A tryptophan sits on a strand of the divalent-cation tolerance protein CutA, from Gammaproteobacteria, in a site that also spans a loop and helices rich in acidic residues. CutA is the target of a 75-residue minibinder. Everything said here about binding comes from computed structures and outcomes, not from measurements.

The target sequence is: MTDAILVLCTCPDEASADLICEQLLDRRLAACINQLPGLTSVYRWQGKTERAREIQLIIKSRQPLFAELERCILAHHPYQVPEILAIPASQGHQAYLDWLTQETS

The binder starts as: GNNAASLGPHGRPRSRAAERRDLRRRIRLTKALIREVKRAWRTGKTPHPRAKYPPEFLEALQAHLRSLERRLRAV

Predicted structure:
Amino acid sequence: MTDAILVLCTCPDEASADLICEQLLDRRLAACINQLPGLTSVYRWQGKTERAREIQLIIKSRQPLFAELERCILAHHPYQVPEILAIPASQGHQAYLDWLTQETS
Amino acid sequence: GNNAASLGPHGRPRSRAAERRDLRRRIRLTKALIREVKRAWRTGKTPHPRAKYPPEFLEALQAHLRSLERRLRAV
């Protein structure tokens, strides 16, 4: 059983993503973050379908840290209502999970 | 121990030159966003419909820039 989670968060630009990643890593709230560029988000906004280019963060962290991780993202995110969604990891390679725990402890 | 070549799940550390290039790029991008935030405050317009750019965001960007600049000098 692992308490590892993946947290999904989108950013509007590379500098915002860099800021958030640095804050999370410096505080040991995440061990690793993937930044995936080339994302087009399609969504409903004020009665219209909108499109935006974004960067997808996949944040590798642990469930007990989620509340503090969320607060950190909210403090550094340019959106009024940012995407912050946690997905539990059902399993993982044990050496990787041990490293993740070490880097977030 | 092997301090200079320690490996984690993502391979070897970058060379100093690669690290300097990365830091310079991040500095440039951070400065550009700071200029955009200031422009947005003057004009009331943002390039992203959901972006608000509160004063705390600008302060965080400026602190981030200082941190990146310190790290570049230390490389």

Each variant places mutations in the reference, the best binder so far.

If L29D, T30K, F57L and A60S were the only differences from the reference, would predicted binding stay the same? L29 lies against target E14, T30 grazes A15, F57 covers L19 and H76–P78, and A60 meets L19.

No, it would fall sharply, with no reliable pose. An aspartate beside target E14 and a smaller side chain at 57 are both plausible causes.

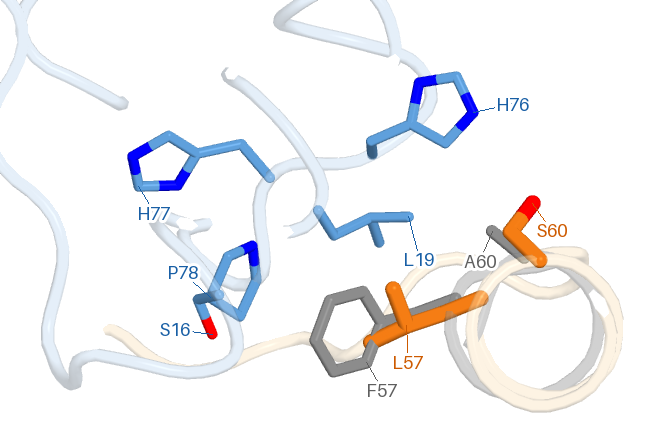
F57L and A60S near target L19 and H76–P78, with old side chains gray, new ones orange and target residues blue. Dashes in these pictures mark polar contacts in a single prediction; some don't hold up in repeat predictions, and the text doesn't count them.

May I ask whether P9M, R26K, T30R and A51L are bad news for binding? P9 rests on target Y96 and W99, R26 pairs with D18 and E22, T30 brushes A15, and A51 brushes P78 and Y79.

Yes, the prediction is far worse, and the complex is uncertain. Lysine keeps the charge but may not bridge the acids as arginine does.

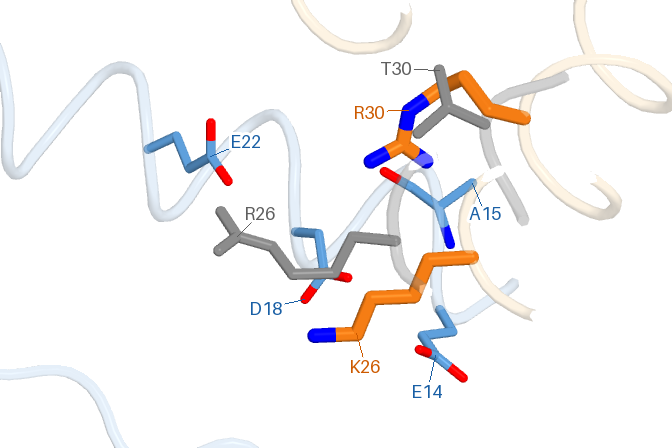
R26K and T30R near target A15, D18 and E22.

Is binding gained or reduced with R25A, F57Y, H64Q and R71E? R25 and R71 form salt bridges with target E14 and E22, respectively. F57 covers L19 and H76–P78, while H64 hydrogen-bonds to D18 and touches L19 and E22.

Greatly reduced, in the prediction, without a dependable pose. Removing positive charge and adding negative charge probably suits this acidic helix poorly.

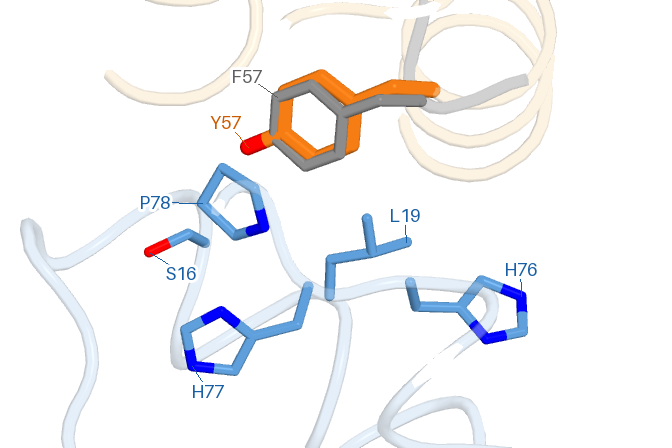
F57Y beside target L19 and H76–P78.

With only A51I and F57Y, would predicted binding be unchanged? A51 hardly reaches target P78 and Y79, and F57 lies across L19 and H76–P78.

No, it would rise greatly, and this variant becomes the reference. I51 packs against target P78 and Y79, plausibly filling space that alanine leaves empty, while Y57 keeps L19 and H76. Binder H48 moves from target P12 to W45 and hydrogen-bonds to E50. Neither mutation can be credited alone.

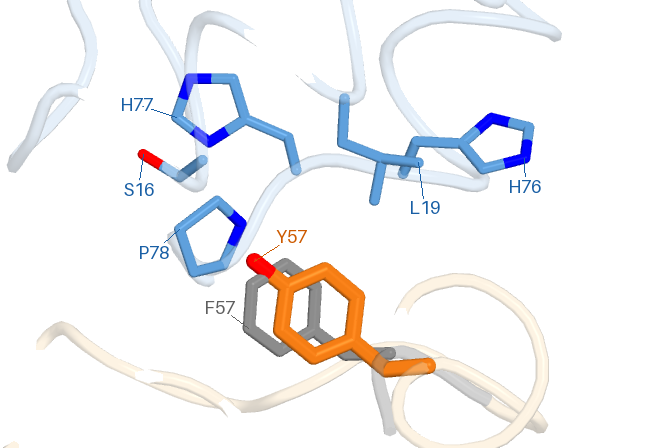
F57Y with target S16, L19 and H76–P78.

Are A5R, T30V, R50F and H64K bad news? A5 has no stable contact, T30 lies near target A15, and H64 bonds to D18. R50 nestles against target Y43, W45 and Y79, hydrogen-bonds to Y43, pairs with E54 and makes a backbone bond with Q80.

Yes, predicted binding drops steeply, leaving no trustworthy pose. Phenylalanine can pack against aromatic rings but cannot supply arginine's polar bonds, which may matter.

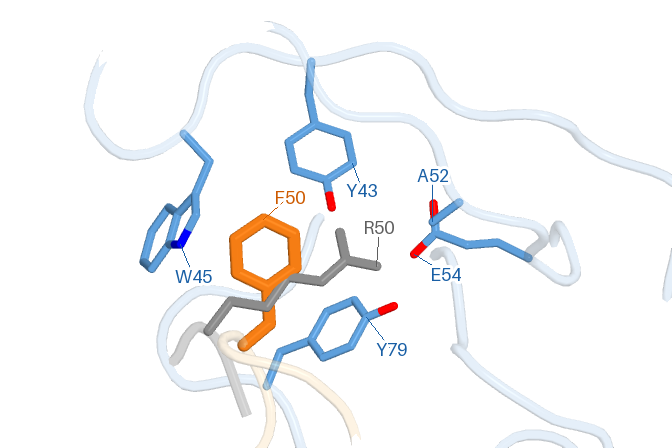
R50F among target Y43, W45, E54 and Y79.

Do R50Y and L61G gain or reduce binding? R50 occupies the target's aromatic cluster beside E54, and L61 leans on target L19.

They reduce predicted binding heavily. Y50 retains packing on target Y43 and W45 and the Q80 backbone bond, but loses the salt bridge, the Y43 hydrogen bond and Y79. G61 loses L19 and may loosen its own helix. Aromatic packing alone seems insufficient.

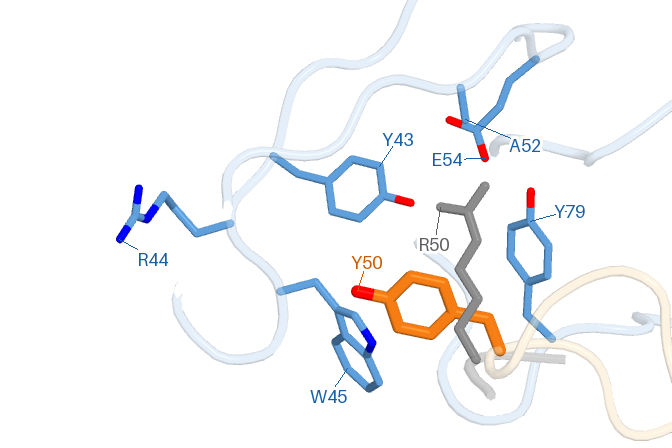
R50Y among target Y43, W45, E54 and Y79.

Would predicted binding hold steady with L33F and P49V? L33 sits against target A15 and S16, and P49 against W45.

No, it would decline sharply, with no convincing pose. The larger ring may fit poorly, or removing proline may relax the binder's loop.

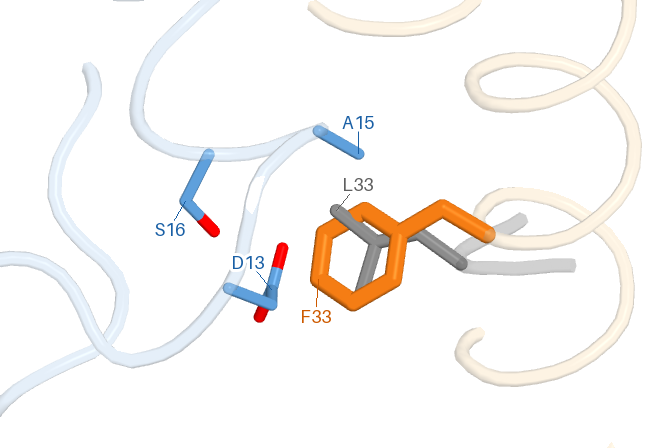
L33F near target D13, A15 and S16.

Might L7K, R25T, Y53L and L61F be bad news? L7 has no lasting contact, R25 pairs with target E14, Y53 rests on P78, and L61 on L19.

Yes, the predicted result is much worse, and the binder's placement is unresolved. Threonine cannot keep the salt bridge, and phenylalanine may crowd target L19.

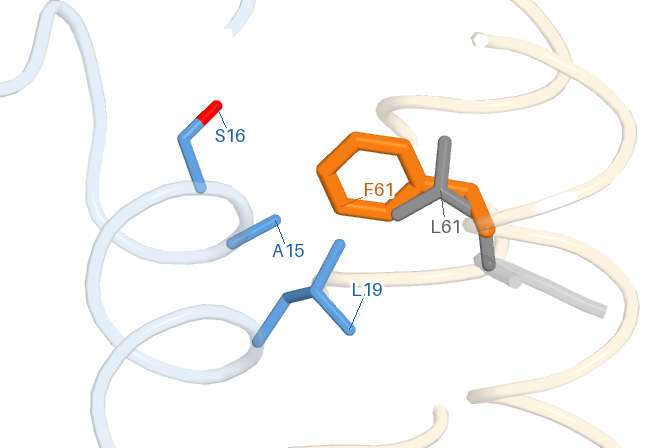
L61F near target A15, S16 and L19.

Is binding gained or reduced by L33V and I51E? L33 touches target A15 and S16, and I51 touches P78 and Y79.

Predicted binding is greatly reduced. V33 keeps only target A15, E51 keeps only Y79, and binder P54 leaves target A75–H77. A shorter side chain and a charge against nonpolar rings probably weaken packing.

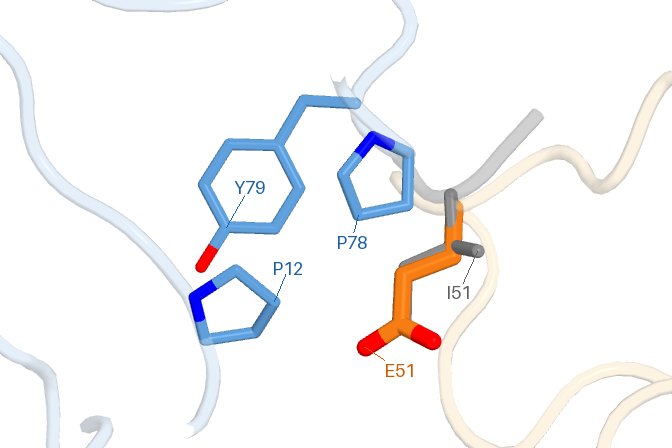
I51E near target P12, P78 and Y79.

If only A4R and L61K changed, would predicted binding stay level? A4 makes no regular contact, while L61 packs against target L19.

No, it would fall a long way, and no pose is reliable. Putting a charge against a leucine is the likelier cause, though it is not isolated.

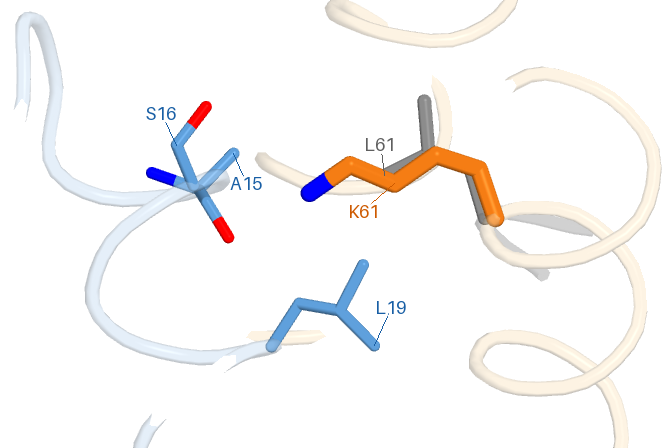
L61K near target A15, S16 and L19.

Do L33R, R50K, A60K and H64Y spell bad news? L33 meets target A15 and S16, R50 the aromatic cluster and E54, and H64 D18, L19 and E22. A60 skims target L19 and H76.

Yes, the prediction worsens greatly and gives no clear pose. Lysine lacks arginine's flat end for stacking on rings, but the other mutations could equally be responsible.

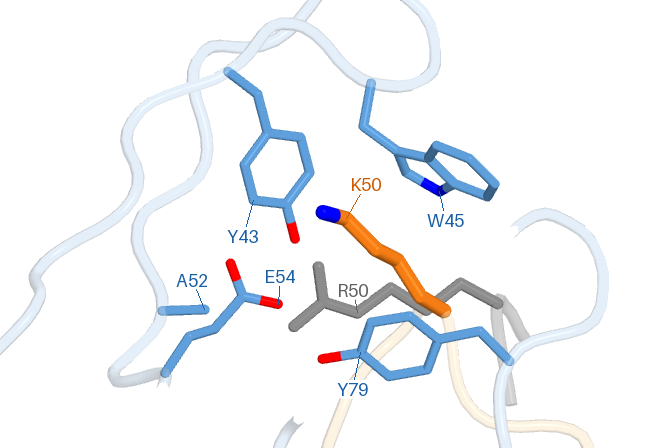
R50K among target Y43, W45, E54 and Y79.

Does binding rise or fall with L7V, R26N, R50L and I51A? L7 has no settled partner, R26 pairs with target D18 and E22, R50 with E54 amid the aromatics, and I51 covers P78 and Y79.

Predicted binding falls steeply, without a credible pose. Giving up salt bridges on both helix and loop probably costs too much.

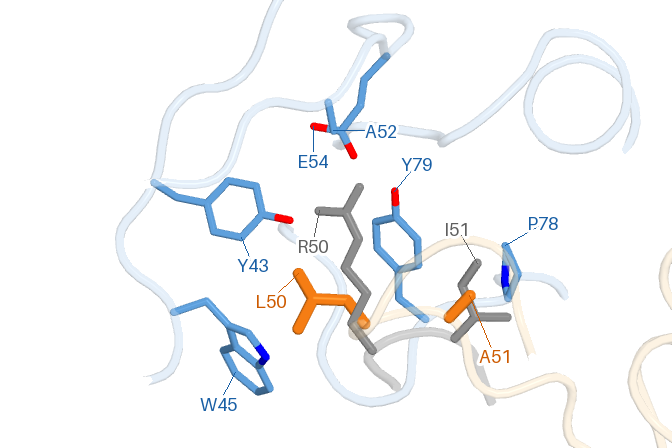
R50L and I51A near target W45, E54, P78 and Y79.

Would N3E, A5V, H48N and K52V leave predicted binding as it is? N3 and A5 lack steady contacts. H48 lies on target W45 and hydrogen-bonds to E50, while K52 touches Q80 and bonds to P78 backbone to backbone.

No, it would decrease. V52 preserves the lysine's contacts, but N48 only grazes the target, and binder P54 leaves target A75–H77. Losing the histidine ring may contribute.

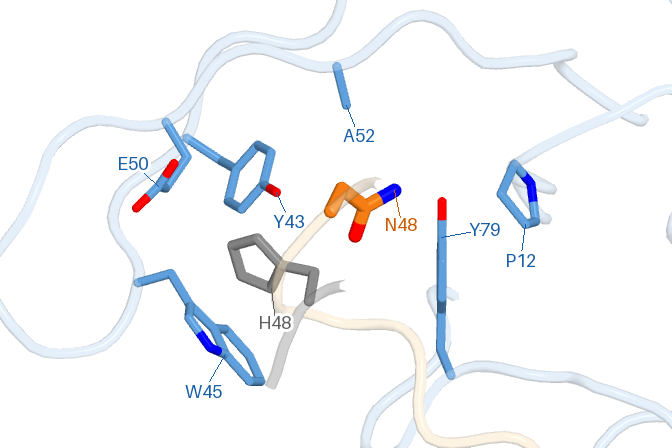
H48N near target Y43, W45 and E50.

Could P9S, L29A, A60Q and S67R be bad news? P9 and S67 have no stable contact in the reference, L29 rests on target E14, and A60 skims L19 and H76.

No, they are good news: predicted binding improves, making this the reference. Q60 hydrogen-bonds to the backbone of target A75 and packs on H76, while S9 meets W99. A29 only brushes target E14 and A15, and R67 brushes E22, Q23 and D26. Glutamine's reach and extra positive charge near acids may both help.

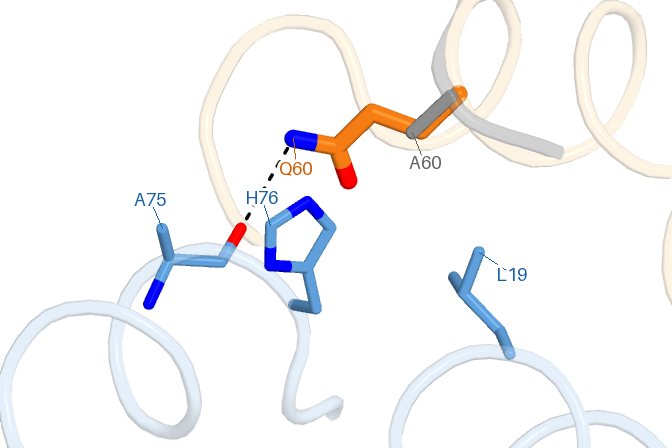
A60Q near target L19, A75 and H76.

Is binding gained or reduced with K52V and P54S? K52 contacts target P78 and Q80, and P54 lies against A75–H77.

Neither; predicted binding is about the same, so the reference stays. V52 keeps the backbone bond, which needs no particular side chain. S54 loses its contacts and binder H48 trades target W45 and E50 for A52 and Y79, so those lost contacts appear dispensable here.

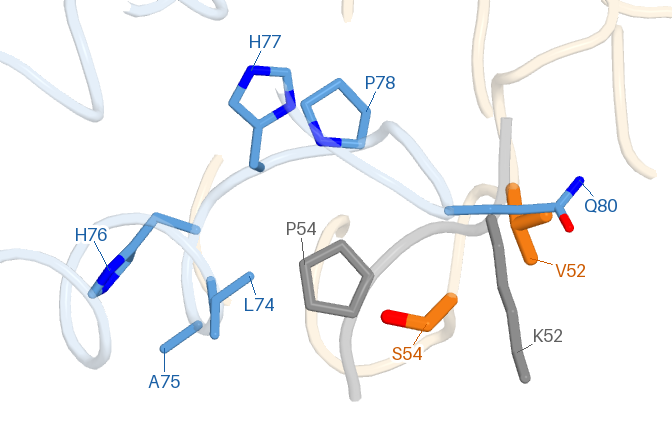
K52V and P54S near target A75–P78 and Q80.

With L33F and R67K alone, would predicted binding remain the same? L33 packs against target A15 and S16, and R67 lightly touches E22, Q23 and D26.

No, it would decrease, even though K67 forms salt bridges with target E22 and D26. F33 shifts from target S16 to D13, and binder Y57 exchanges target L19 for H76. Disturbed packing may outweigh the new charge pairs.

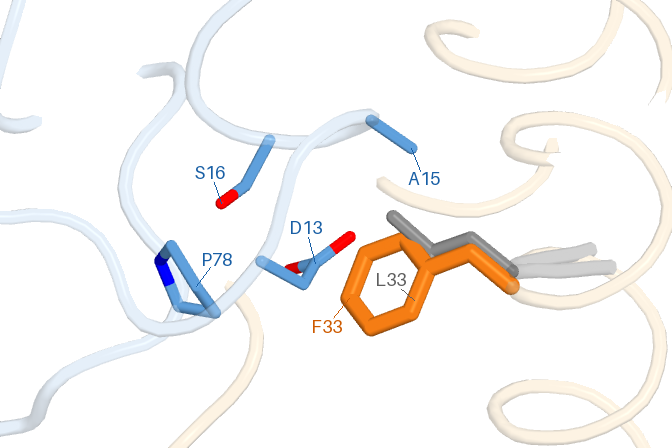
L33F beside target D13, A15 and S16.

May I ask whether K52E and Y57F are bad news? K52 contacts target P78 and Q80, and Y57 lies on L19 and P78.

Yes, predicted binding is weaker. Both new residues keep the old contacts, and F57 adds target H76. Binder H48 leaves target W45 and E50, but that shift was tolerated earlier, so contacts do not explain the loss. The reversed charge or missing hydroxyl may matter.

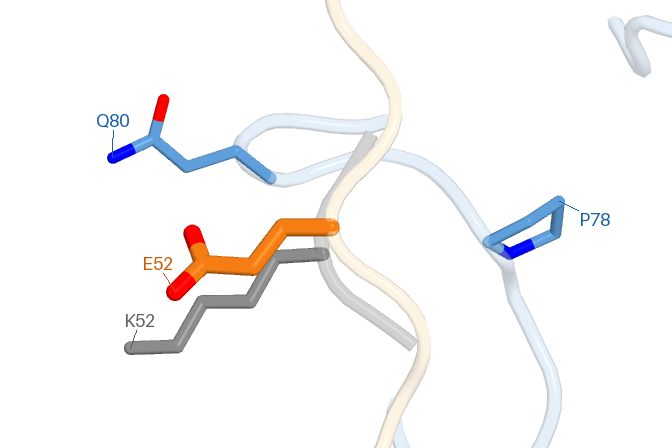
K52E beside target P78 and Q80.

The best design overall carries A51I and F57Y together with P9S, L29A, A60Q and S67R. It is predicted to bind far better than the start, with a confidently modelled interface.

Its sequence is: GNNAASLGSHGRPRSRAAERRDLRRRIRATKALIREVKRAWRTGKTPHPRIKYPPEYLEQLQAHLRRLERRLRAV

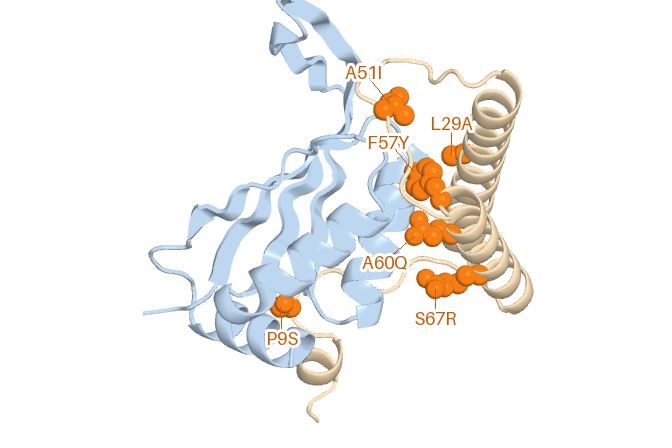
The final complex, with the target pale blue, the binder pale orange and side chains that differ from the start as orange spheres.

Although mutations were never tested singly, the predictions favor arginine at binder position 50, combining packing on target Y43, W45 and Y79 with a salt bridge to E54. Beside it they favor a nonpolar I51 against target Y79 and a backbone bond from position 52 to target P78, where valine is tolerated.

Along the target's helices, they favor binder R25, R26 and R71 facing target E14, D18 and E22, with binder H64 bonding to target D18. Leucines suit binder positions 33 and 61, tyrosine suits 57 against target L19, and glutamine at 60 reaches the target backbone at A75. They disfavor variants that replace R50, remove the helical arginines, resize or charge those leucines, or add acidic side chains at the interface.